The target is a TetR family transcriptional regulator from Glycomyces, possibly a single domain of it, with this sequence: MPTDRRTQLLDTAIAVIAEHGLRGLTHRAVQDAAGLPHGSVTYYFRTRYELLLAVVERITEVDRERALPAVNRAVRALAADRDRPDPAGIAAMLRGWWTDSRQLLLARFELELAGARDPAVREAMARCGTEFRDLAELVAVQAGSADPAFDARVIAALVDGLMFDFVTRGGLSAAHLEEGVRRALDLPR
The starting design, a 66-residue minibinder, reads: SFEEEIEKSDEELERIFEILRKFGRNLPDEEEIRRSLEEIKERSTSPEELQRRVHDLFADVISSFV

Structure prediction before any mutation:
């Protein structure tokens, strides 16, 4: 039971950011959205800044966990046939992840923009970006890249752009997302 | 060259371990995997065979812990 309330509040805070923007993030907004008594949020997070940093950590954790199946699928497909990976299967997993995480991803983009003006937010969000690039690097290694660290950055940037498009504008059709994935998997080769 | 592929395989395995350690979950037995890589280096008779067997090893390692 010990982490359920704290995690509930962080997931609620993510929804508040997604719905009202980062400026809407307050202890009161989270408390009201969670339907909890006065003081419930302050018990776990003394300041708005402490709440914000915990939200960043929660986003990083969830993003990693939800990206892992797509990475696993890509690695297994490349193991079976480096020349014919499974872009349709990978695209389906990405679309599932982005659909299920739309609020979290909107909040992530809000926080990334806030990092442009707040060094502590930028530092906290850097781990999220680093973990995403690390996962892309595993794919690049398996694809036979001559420069996996570089190709990982390019792959991650492509996926981020597709993800941004999906959550803000509805994204590509299934067929076009599959082609985008195929191109991303071809980048290291 | 065969020697270049060996050096690449060593560098890539250590980088894979660095990434897997960052996630801090079911960590591999790194020494056992290093031994498997050494065995592949010793038994492979061409750069192509080395690449294929390293590719299979890395896929197994990554997919087991990702």
């Amino acid at each position: 039971m010990p982490t359920d309330r704290r995690t509930q509040l962080l997931d609620t805070a993510i929804a508040v950011i997604a719905e009202h923007g980062l400026r809407g993030l307050t202890h009161r907004a989270v408390q009201d959205a969670a339907g909890l008594p006065h003081g419930s949020v302050t018990y776990y997070f003394r300041t708005r800044y402490e709440l914000l940093l915990a939200v960043v950590e929660r986003i990083t954790e969830v993003d990693r966990e939800r990206a892992l199946p797509a990475v696993n699928r890509a690695v297994r497909a490349l193991a079976a046939d480096r020349d014919r990976p499974d872009p349709a299967g990978i695209a389906a997993m990405l679309r599932g992840w982005w659909t299920d995480s739309r609020q979290l991803l909107l909040a992530r983009f809000e926080l990334e923009l806030a990092g442009a003006r707040d060094p502590a937010v930028r530092e906290a969000m850097a781990r999220c970006g680093t973990e995403f690039r690390d996962l892309a690097e595993l794919v690049a290694v398996q694809a036979g890249s001559a420069d996996p660290a570089f190709d990982a950055r390019v792959i991650a940037a492509l996926v981020d752009g597709l993800m941004f498009d999906f959550v803000t504008r509805g994204g590509l059709s299934a067929a076009h997302l599959e082609e985008g994935v195929r191109r991303a998997l071809d980048l290291p080769r | 060259s065969f020697e270049e592929e060996i050096e690449k395989s060593d560098e890539e395995l250590e980088r894979i371990f660095e990434i897997l350690r960052k996630f801090g979950r079911n960590l591999p037995d790194e020494e056992e995997i290093r031994r498997s890589l050494e065995e592949i280096k010793e038994r492979s008779t061409s750069p192509e065979e080395l690449q294929r067997r390293v590719h299979d090893l890395f896929a197994d390692v990554i997919s087991s812990f990702v």
Every structure and every binding outcome described here is computed, not measured, so experiments could tell a different story.

Introduce I16V into the starting design and what you get is, by prediction, no shift in binding. Position 16 lies on the binder's helix 1, where Ile16 rests against the target's Leu138. Val16 keeps that contact, and the binder's Lys22 now also lies against the target's Asp134. Valine is only slightly smaller than isoleucine and just as greasy, which probably explains why so little changes. The starting design remains the running best.

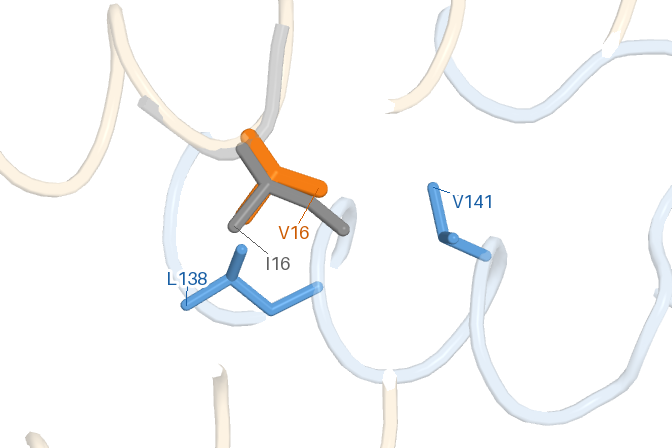
Close-up of I16V, with the old side chain in gray, the new one in orange, and the target's residues, Leu138 and Val141, in blue. Here and below, any dashes link polar atoms that lie close in one sampled model; only those that persist from model to model count as bonds in the text.

Applied to this binder, R15A together with S63D is predicted to be strongly detrimental to binding the target. On helix 1, Arg15 forms salt bridges with the target's Asp134 and Glu137; Ala15 has no steady contact at all. On helix 3, Ser63 offers only a backbone hydrogen bond to the target's Asn72, whereas Asp63 hydrogen-bonds to Asn72 and forms a salt bridge with the target's Arg76. Elsewhere, the backbone hydrogen bond from the binder's Ala59 to the target's Gln142 disappears. The loss of positive charge opposite two acids is a likely contributor, but the pair cannot be untangled from this design alone. The starting design is kept.

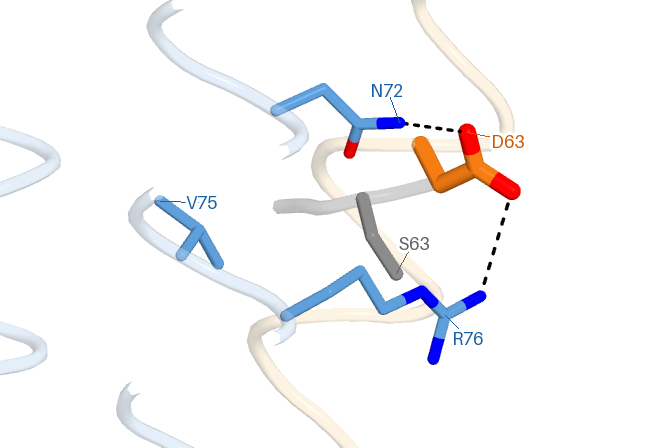
Close-up of S63D, with the target's Asn72, Val75 and Arg76.

Flag on R15P: possible affinity loss, and a large one in the prediction. The mutation again replaces Arg15, whose salt bridges reach the target's Asp134 and Glu137. Pro15 cannot be placed with confidence, so its own contacts cannot be read. What is certain is that proline carries no charge to offer the two acids, and it also tends to disrupt a helix; either could plausibly weaken binding. The starting design still stands as the running best.

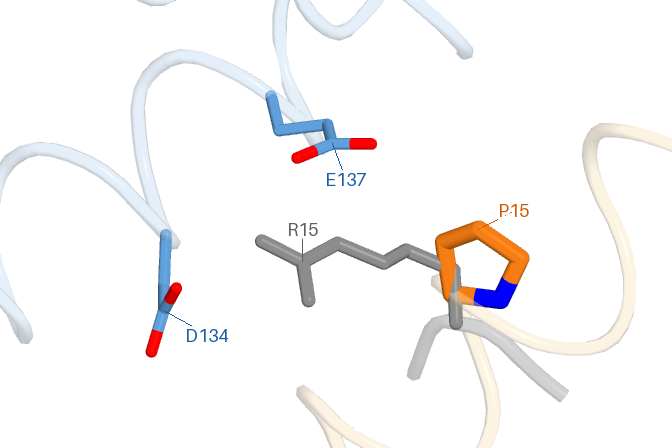
Close-up of R15P, with the target's Asp134 and Glu137.

Binder with E12K and R25P: a far weaker predicted hit than the running best. Glu12, on helix 1, only brushes the target's Val141, Ser145 and Pro148, while Lys12 settles more firmly against Val141. Arg25, in the loop after that helix, lightly grazes the target's Glu65, and Pro25 has no steady contact. The backbone hydrogen bond from the binder's Ala59 to the target's Gln142 is lost as well. These modest changes do not account for so large a drop, nor do they show which mutation matters more. The starting design is retained.

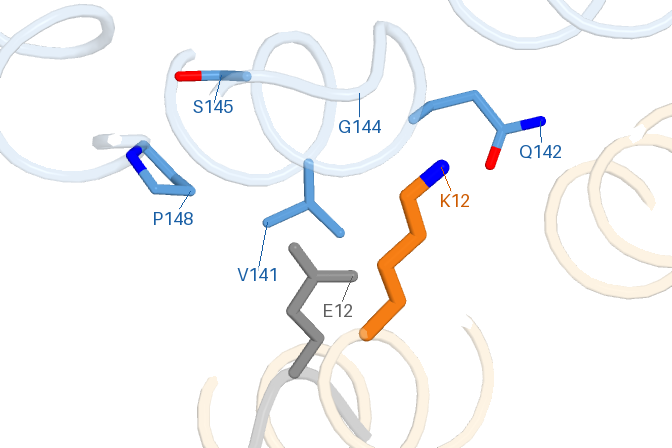
Close-up of E12K, with the target's Val141, Gln142, Gly144, Ser145 and Pro148.

Introduce R15F and what you get is a large predicted decline in binding. Arg15's salt bridges with the target's Asp134 and Glu137 are gone, and Phe15 does no more than skim Glu137. Phenylalanine has plenty of surface but no charge, so the likely problem is that an aromatic ring cannot replace a positive group beside two acids. That reading also fits the alanine and proline versions of this position. The running best does not change.

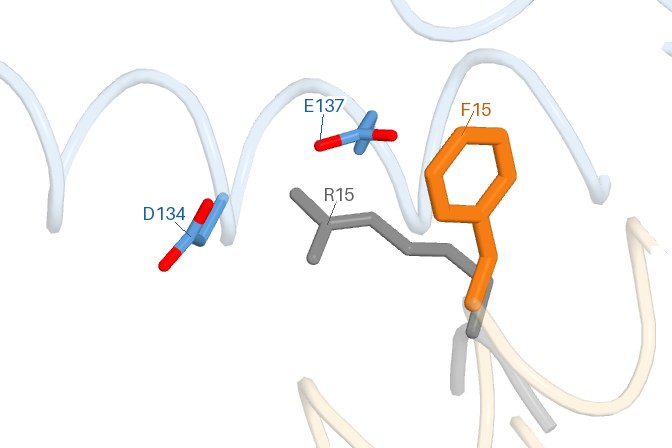
Close-up of R15F, with the target's Asp134 and Glu137.

Applied to this binder, F23V together with V66Y is predicted to be strongly detrimental to binding the target. Phe23, near the end of helix 1, lies against the target's Arg64, Glu131 and Leu135; Val23 meets Val71 instead. Val66, at the binder's C-terminal end, nestles among the target's Leu68, Val71 and Asn72, while Tyr66 hydrogen-bonds to Asn72 and leans on Val75 and Arg76. The whole binder shifts on the target. The binder's Asp60 gains a salt bridge with the target's Arg82, but His55 loses its hydrogen bond to Arg82, Ala59 its backbone hydrogen bond to Gln142, and Ile62 its contact with Val75. With two mutations and a moved pose, neither change can be blamed on its own. The starting design carries on.

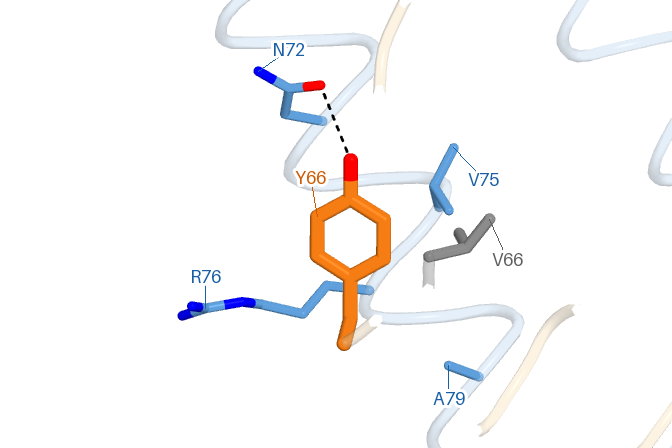
Close-up of V66Y, with the old binder laid onto the new pose and the target's Asn72, Val75, Arg76 and Ala79.

Flag on V66L: possible affinity gain, a plain one in the prediction. Val66 touches the target's Leu68, Val71 and Asn72. Leu66 keeps the first two, gives up Asn72, and reaches Leu135 and Leu138. The longer aliphatic side chain probably suits this spot because it trades a polar neighbor for two greasy ones. This design becomes the running best, so Leu66 is carried forward.

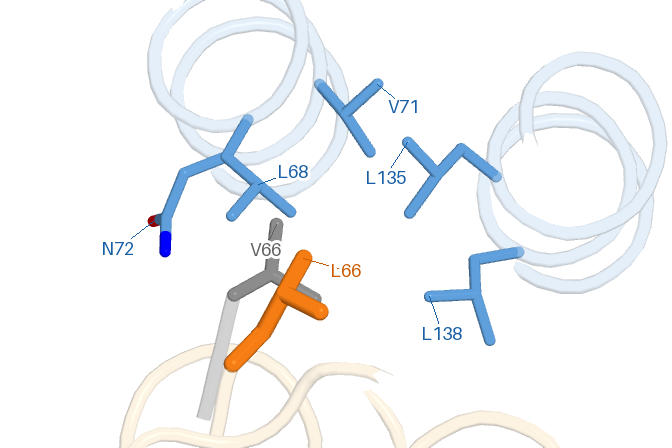
Close-up of V66L, with the target's Leu68, Val71, Asn72, Leu135 and Leu138.

Binder with I19H and F58L: a far weaker predicted hit than the running best. Ile19, on helix 1, sits against the target's Asp134 and Leu138, and Phe58, on helix 3, covers Val141. Neither His19 nor Leu58 can be placed with confidence, so the new contacts are unknown. Histidine is more polar than isoleucine and may be a poor partner for Leu138, but the share owed to each mutation stays open. The V66L design remains the running best.

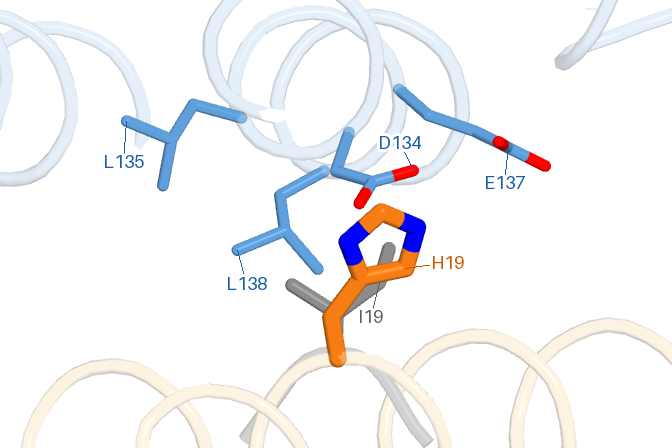
Close-up of I19H, laid onto the earlier design's pose, with the target's Asp134, Leu135, Glu137 and Leu138.

Introduce E12D together with H55Y and what you get is, by prediction, no real shift in binding. Glu12 now rests on the target's Val141, and Asp12 does the same. On helix 3, His55 uses its side chain to hydrogen-bond to the target's Gln142 and to the backbone of Leu78 and Gln142, and it also touches Ala79 and Arg82. Tyr55 drops those side-chain hydrogen bonds and lies against Arg82 and Gly144, while the residue's backbone hydrogen bond to Gln142 survives. The binder's Ile16 also picks up Val141. Tyrosine's larger surface may compensate for the lost hydrogen bonds, though the two mutations could also be offsetting each other. The V66L design is kept.

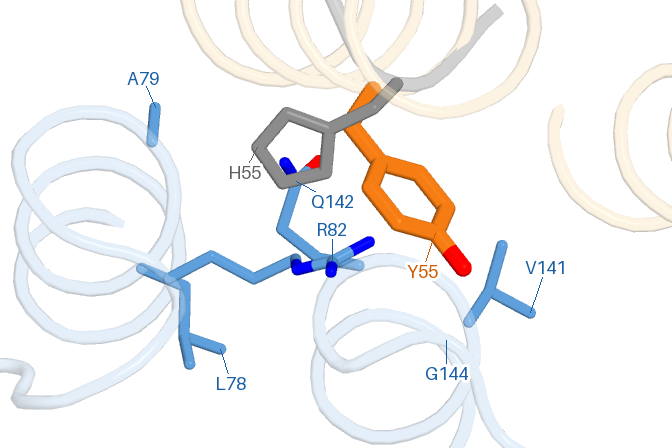
Close-up of H55Y, with the target's Leu78, Ala79, Arg82, Val141, Gln142 and Gly144.

Applied to this binder, H55L is predicted to be beneficial for binding the target, by a plain margin. His55's side-chain hydrogen bonds go, along with its contacts to the target's Ala79 and Gln142. Leu55 lies against Arg82 and keeps the backbone hydrogen bond to Gln142. The binder's Ile16 also loses its contact with Leu138. On paper the interface has become poorer, so the contacts do not explain the gain; they suggest only that histidine's hydrogen bonds are dispensable here. The design with Leu55 and Leu66 is the new running best.

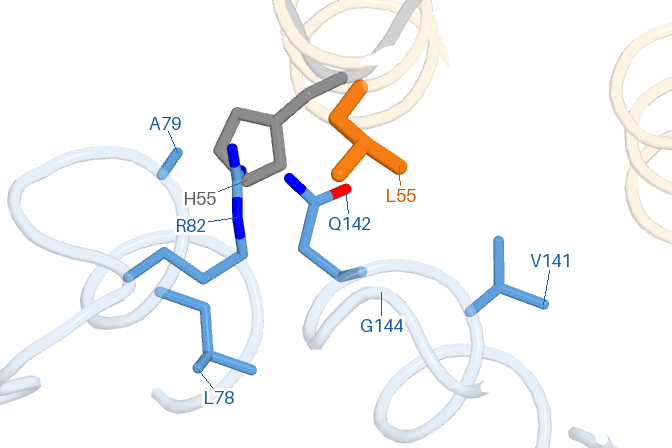
Close-up of H55L, with the target's Leu78, Ala79, Arg82, Val141, Gln142 and Gly144.

Flag on Q51K: possible no-op for affinity, as far as the prediction can tell. Gln51, on helix 3, just grazes the target's Gly144. Lys51 sits against that glycine and hydrogen-bonds to its backbone, and the binder's Ile16 regains Leu138. The added hydrogen bond brings no visible benefit, perhaps because a charged lysine must give up some contact with water to make it. The running best keeps Gln51.

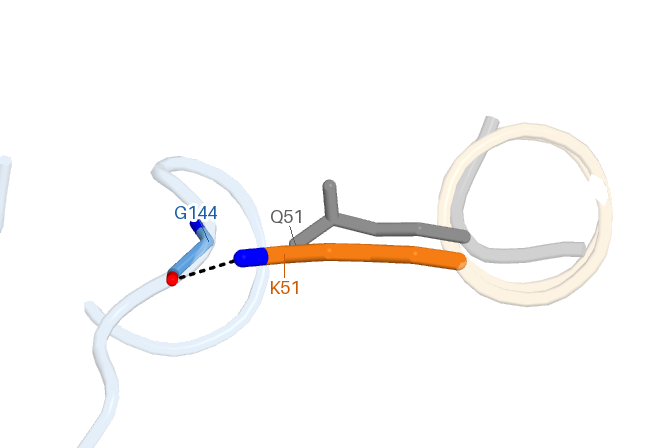
Close-up of Q51K, with the target's Gly144.

Binder with E12D and F23L: a stronger predicted hit than the running best, by a plain margin. Asp12 stays against the target's Val141, just as Glu12 did. Phe23 spans the target's Arg64, Glu131, Asp134 and Leu135, while Leu23 keeps only Glu131 and Leu135. Nearby on helix 1, Ile16 returns to Leu138 and Ile19 adds Glu137. The smaller leucine may let these neighbors settle better, but no design tests either mutation alone, so the gain belongs to the pair. Asp12 and Leu23 join Leu55 and Leu66 in the new running best.

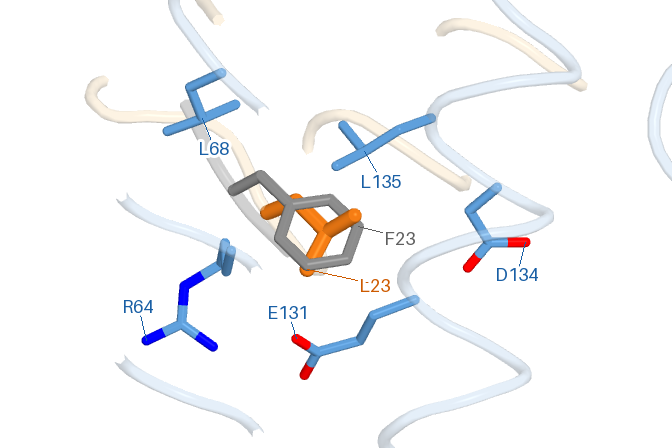
Close-up of F23L, with the target's Arg64, Leu68, Glu131, Asp134 and Leu135.

Introduce K41I together with Q51R and what you get is a plain predicted decline in binding. Position 41, on helix 2, has no steady contact with the target before or after. Gln51 now hydrogen-bonds to the target's Arg82, and Arg51 makes no steady contact. Around them, the binder's Leu23 swaps Glu131 for Arg64, Leu55 gains Gly144, and Leu66 loses both Leu135 and Leu138. Two arginines repel each other, which may be why Arg51 does not take over the contact with Arg82, though K41I could also play a part. The running best is unchanged.

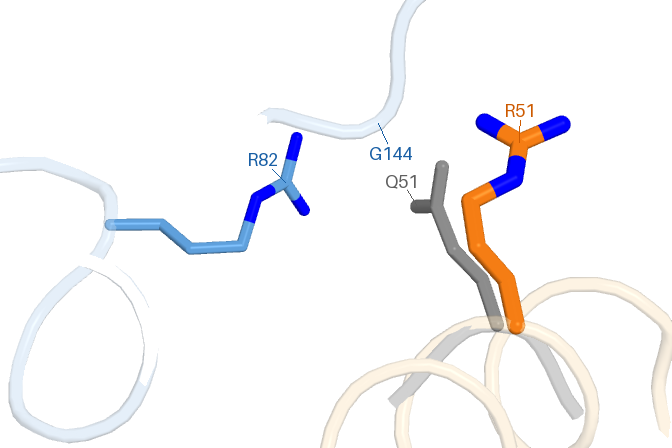
Close-up of Q51R, with the target's Arg82 and Gly144.

Applied to this binder, A59Y together with S63I is predicted to be strongly detrimental to binding the target. Ala59, on helix 3, gives a backbone hydrogen bond to the target's Gln142. Tyr59 loses it, although its side chain hydrogen-bonds to the backbone of Ala79 and covers Ala79, Arg82 and Gln142. Ser63 skims Asn72, Val75 and Arg76; Ile63 skims only Ala79. The binder shifts: Leu23 trades Glu131 for Val71, Leu55 gains Gly144, and Asp56 forms a salt bridge with Arg82, but Gln51 loses its hydrogen bond to Arg82 and Ile62 its contact with Val75. Tyrosine's bulk may be what pushes the helix away, yet the pair leaves this unsettled. The running best holds.

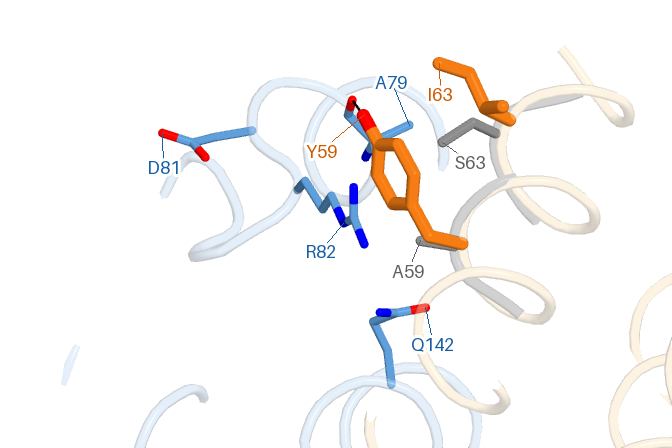
Close-up of A59Y and S63I, with the old binder laid onto the new pose and the target's Ala79, Asp81, Arg82 and Gln142.

Flag on A59S: possible no-op for affinity, according to the prediction. Ser59 keeps the backbone hydrogen bond to the target's Gln142 that Ala59 makes, and the binder's Leu23 gains a contact with Arg64. Serine is nearly as small as alanine, so it probably fits the same space without disturbing the helix. The running best keeps Ala59.

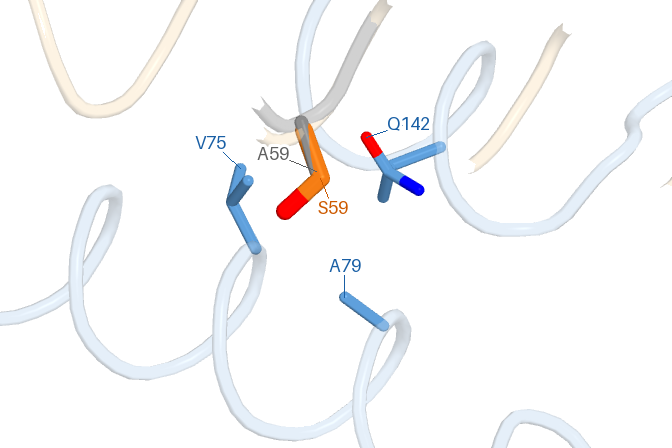
Close-up of A59S, with the target's Val75, Ala79 and Gln142.

The best design overall is therefore the one carrying E12D, F23L, H55L and V66L, which is predicted to bind far better than the starting design. Its sequence is: SFEEEIEKSDEDLERIFEILRKLGRNLPDEEEIRRSLEEIKERSTSPEELQRRVLDLFADVISSFL

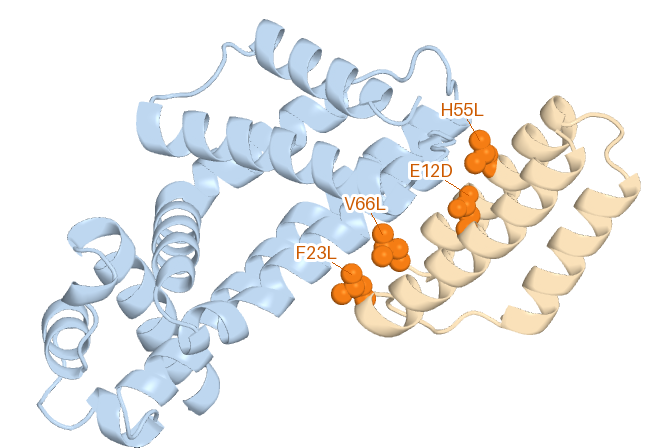
The whole final complex, with the target in pale blue, the binder in pale orange, and the side chains that differ from the start as orange spheres.

What this target wants, as far as the predictions show, is a binder that pairs positive charge with its acids and aliphatic side chains with its greasy helices. Position 15 gives the clearest lesson: the predictions favor arginine facing the target's Asp134 and Glu137, and both uncharged replacements tried there alone, proline and phenylalanine, are expected to cost a great deal. Lys22 adds a second salt bridge to Asp134 in the final model. Between these charges, positions 16 and 19 call for aliphatic side chains against Leu138; valine serves as well as isoleucine at 16, while histidine at 19 is a doubtful choice, tested only alongside F58L. Phe58, over Val141, and Ile62, against Val75 and Leu138, extend the greasy surface and are best left alone.

At position 66, leucine is favored over valine because it reaches Leu135 and Leu138; tyrosine appears only in a poor pair. Leucine is also favored at 55, where histidine's extra hydrogen bonds prove no advantage. At 23, leucine looks promising but was tested only with E12D. Position 59 should stay small, as alanine or serine, to protect the backbone hydrogen bond to Gln142, with the caution that tyrosine was tried only beside S63I. At 51, neutral glutamine is a sensible default: lysine gains nothing, and arginine comes with a loss it shares with K41I. Above all, a new contact is not a benefit in itself, since several designs gain hydrogen bonds or salt bridges and are still predicted to bind worse.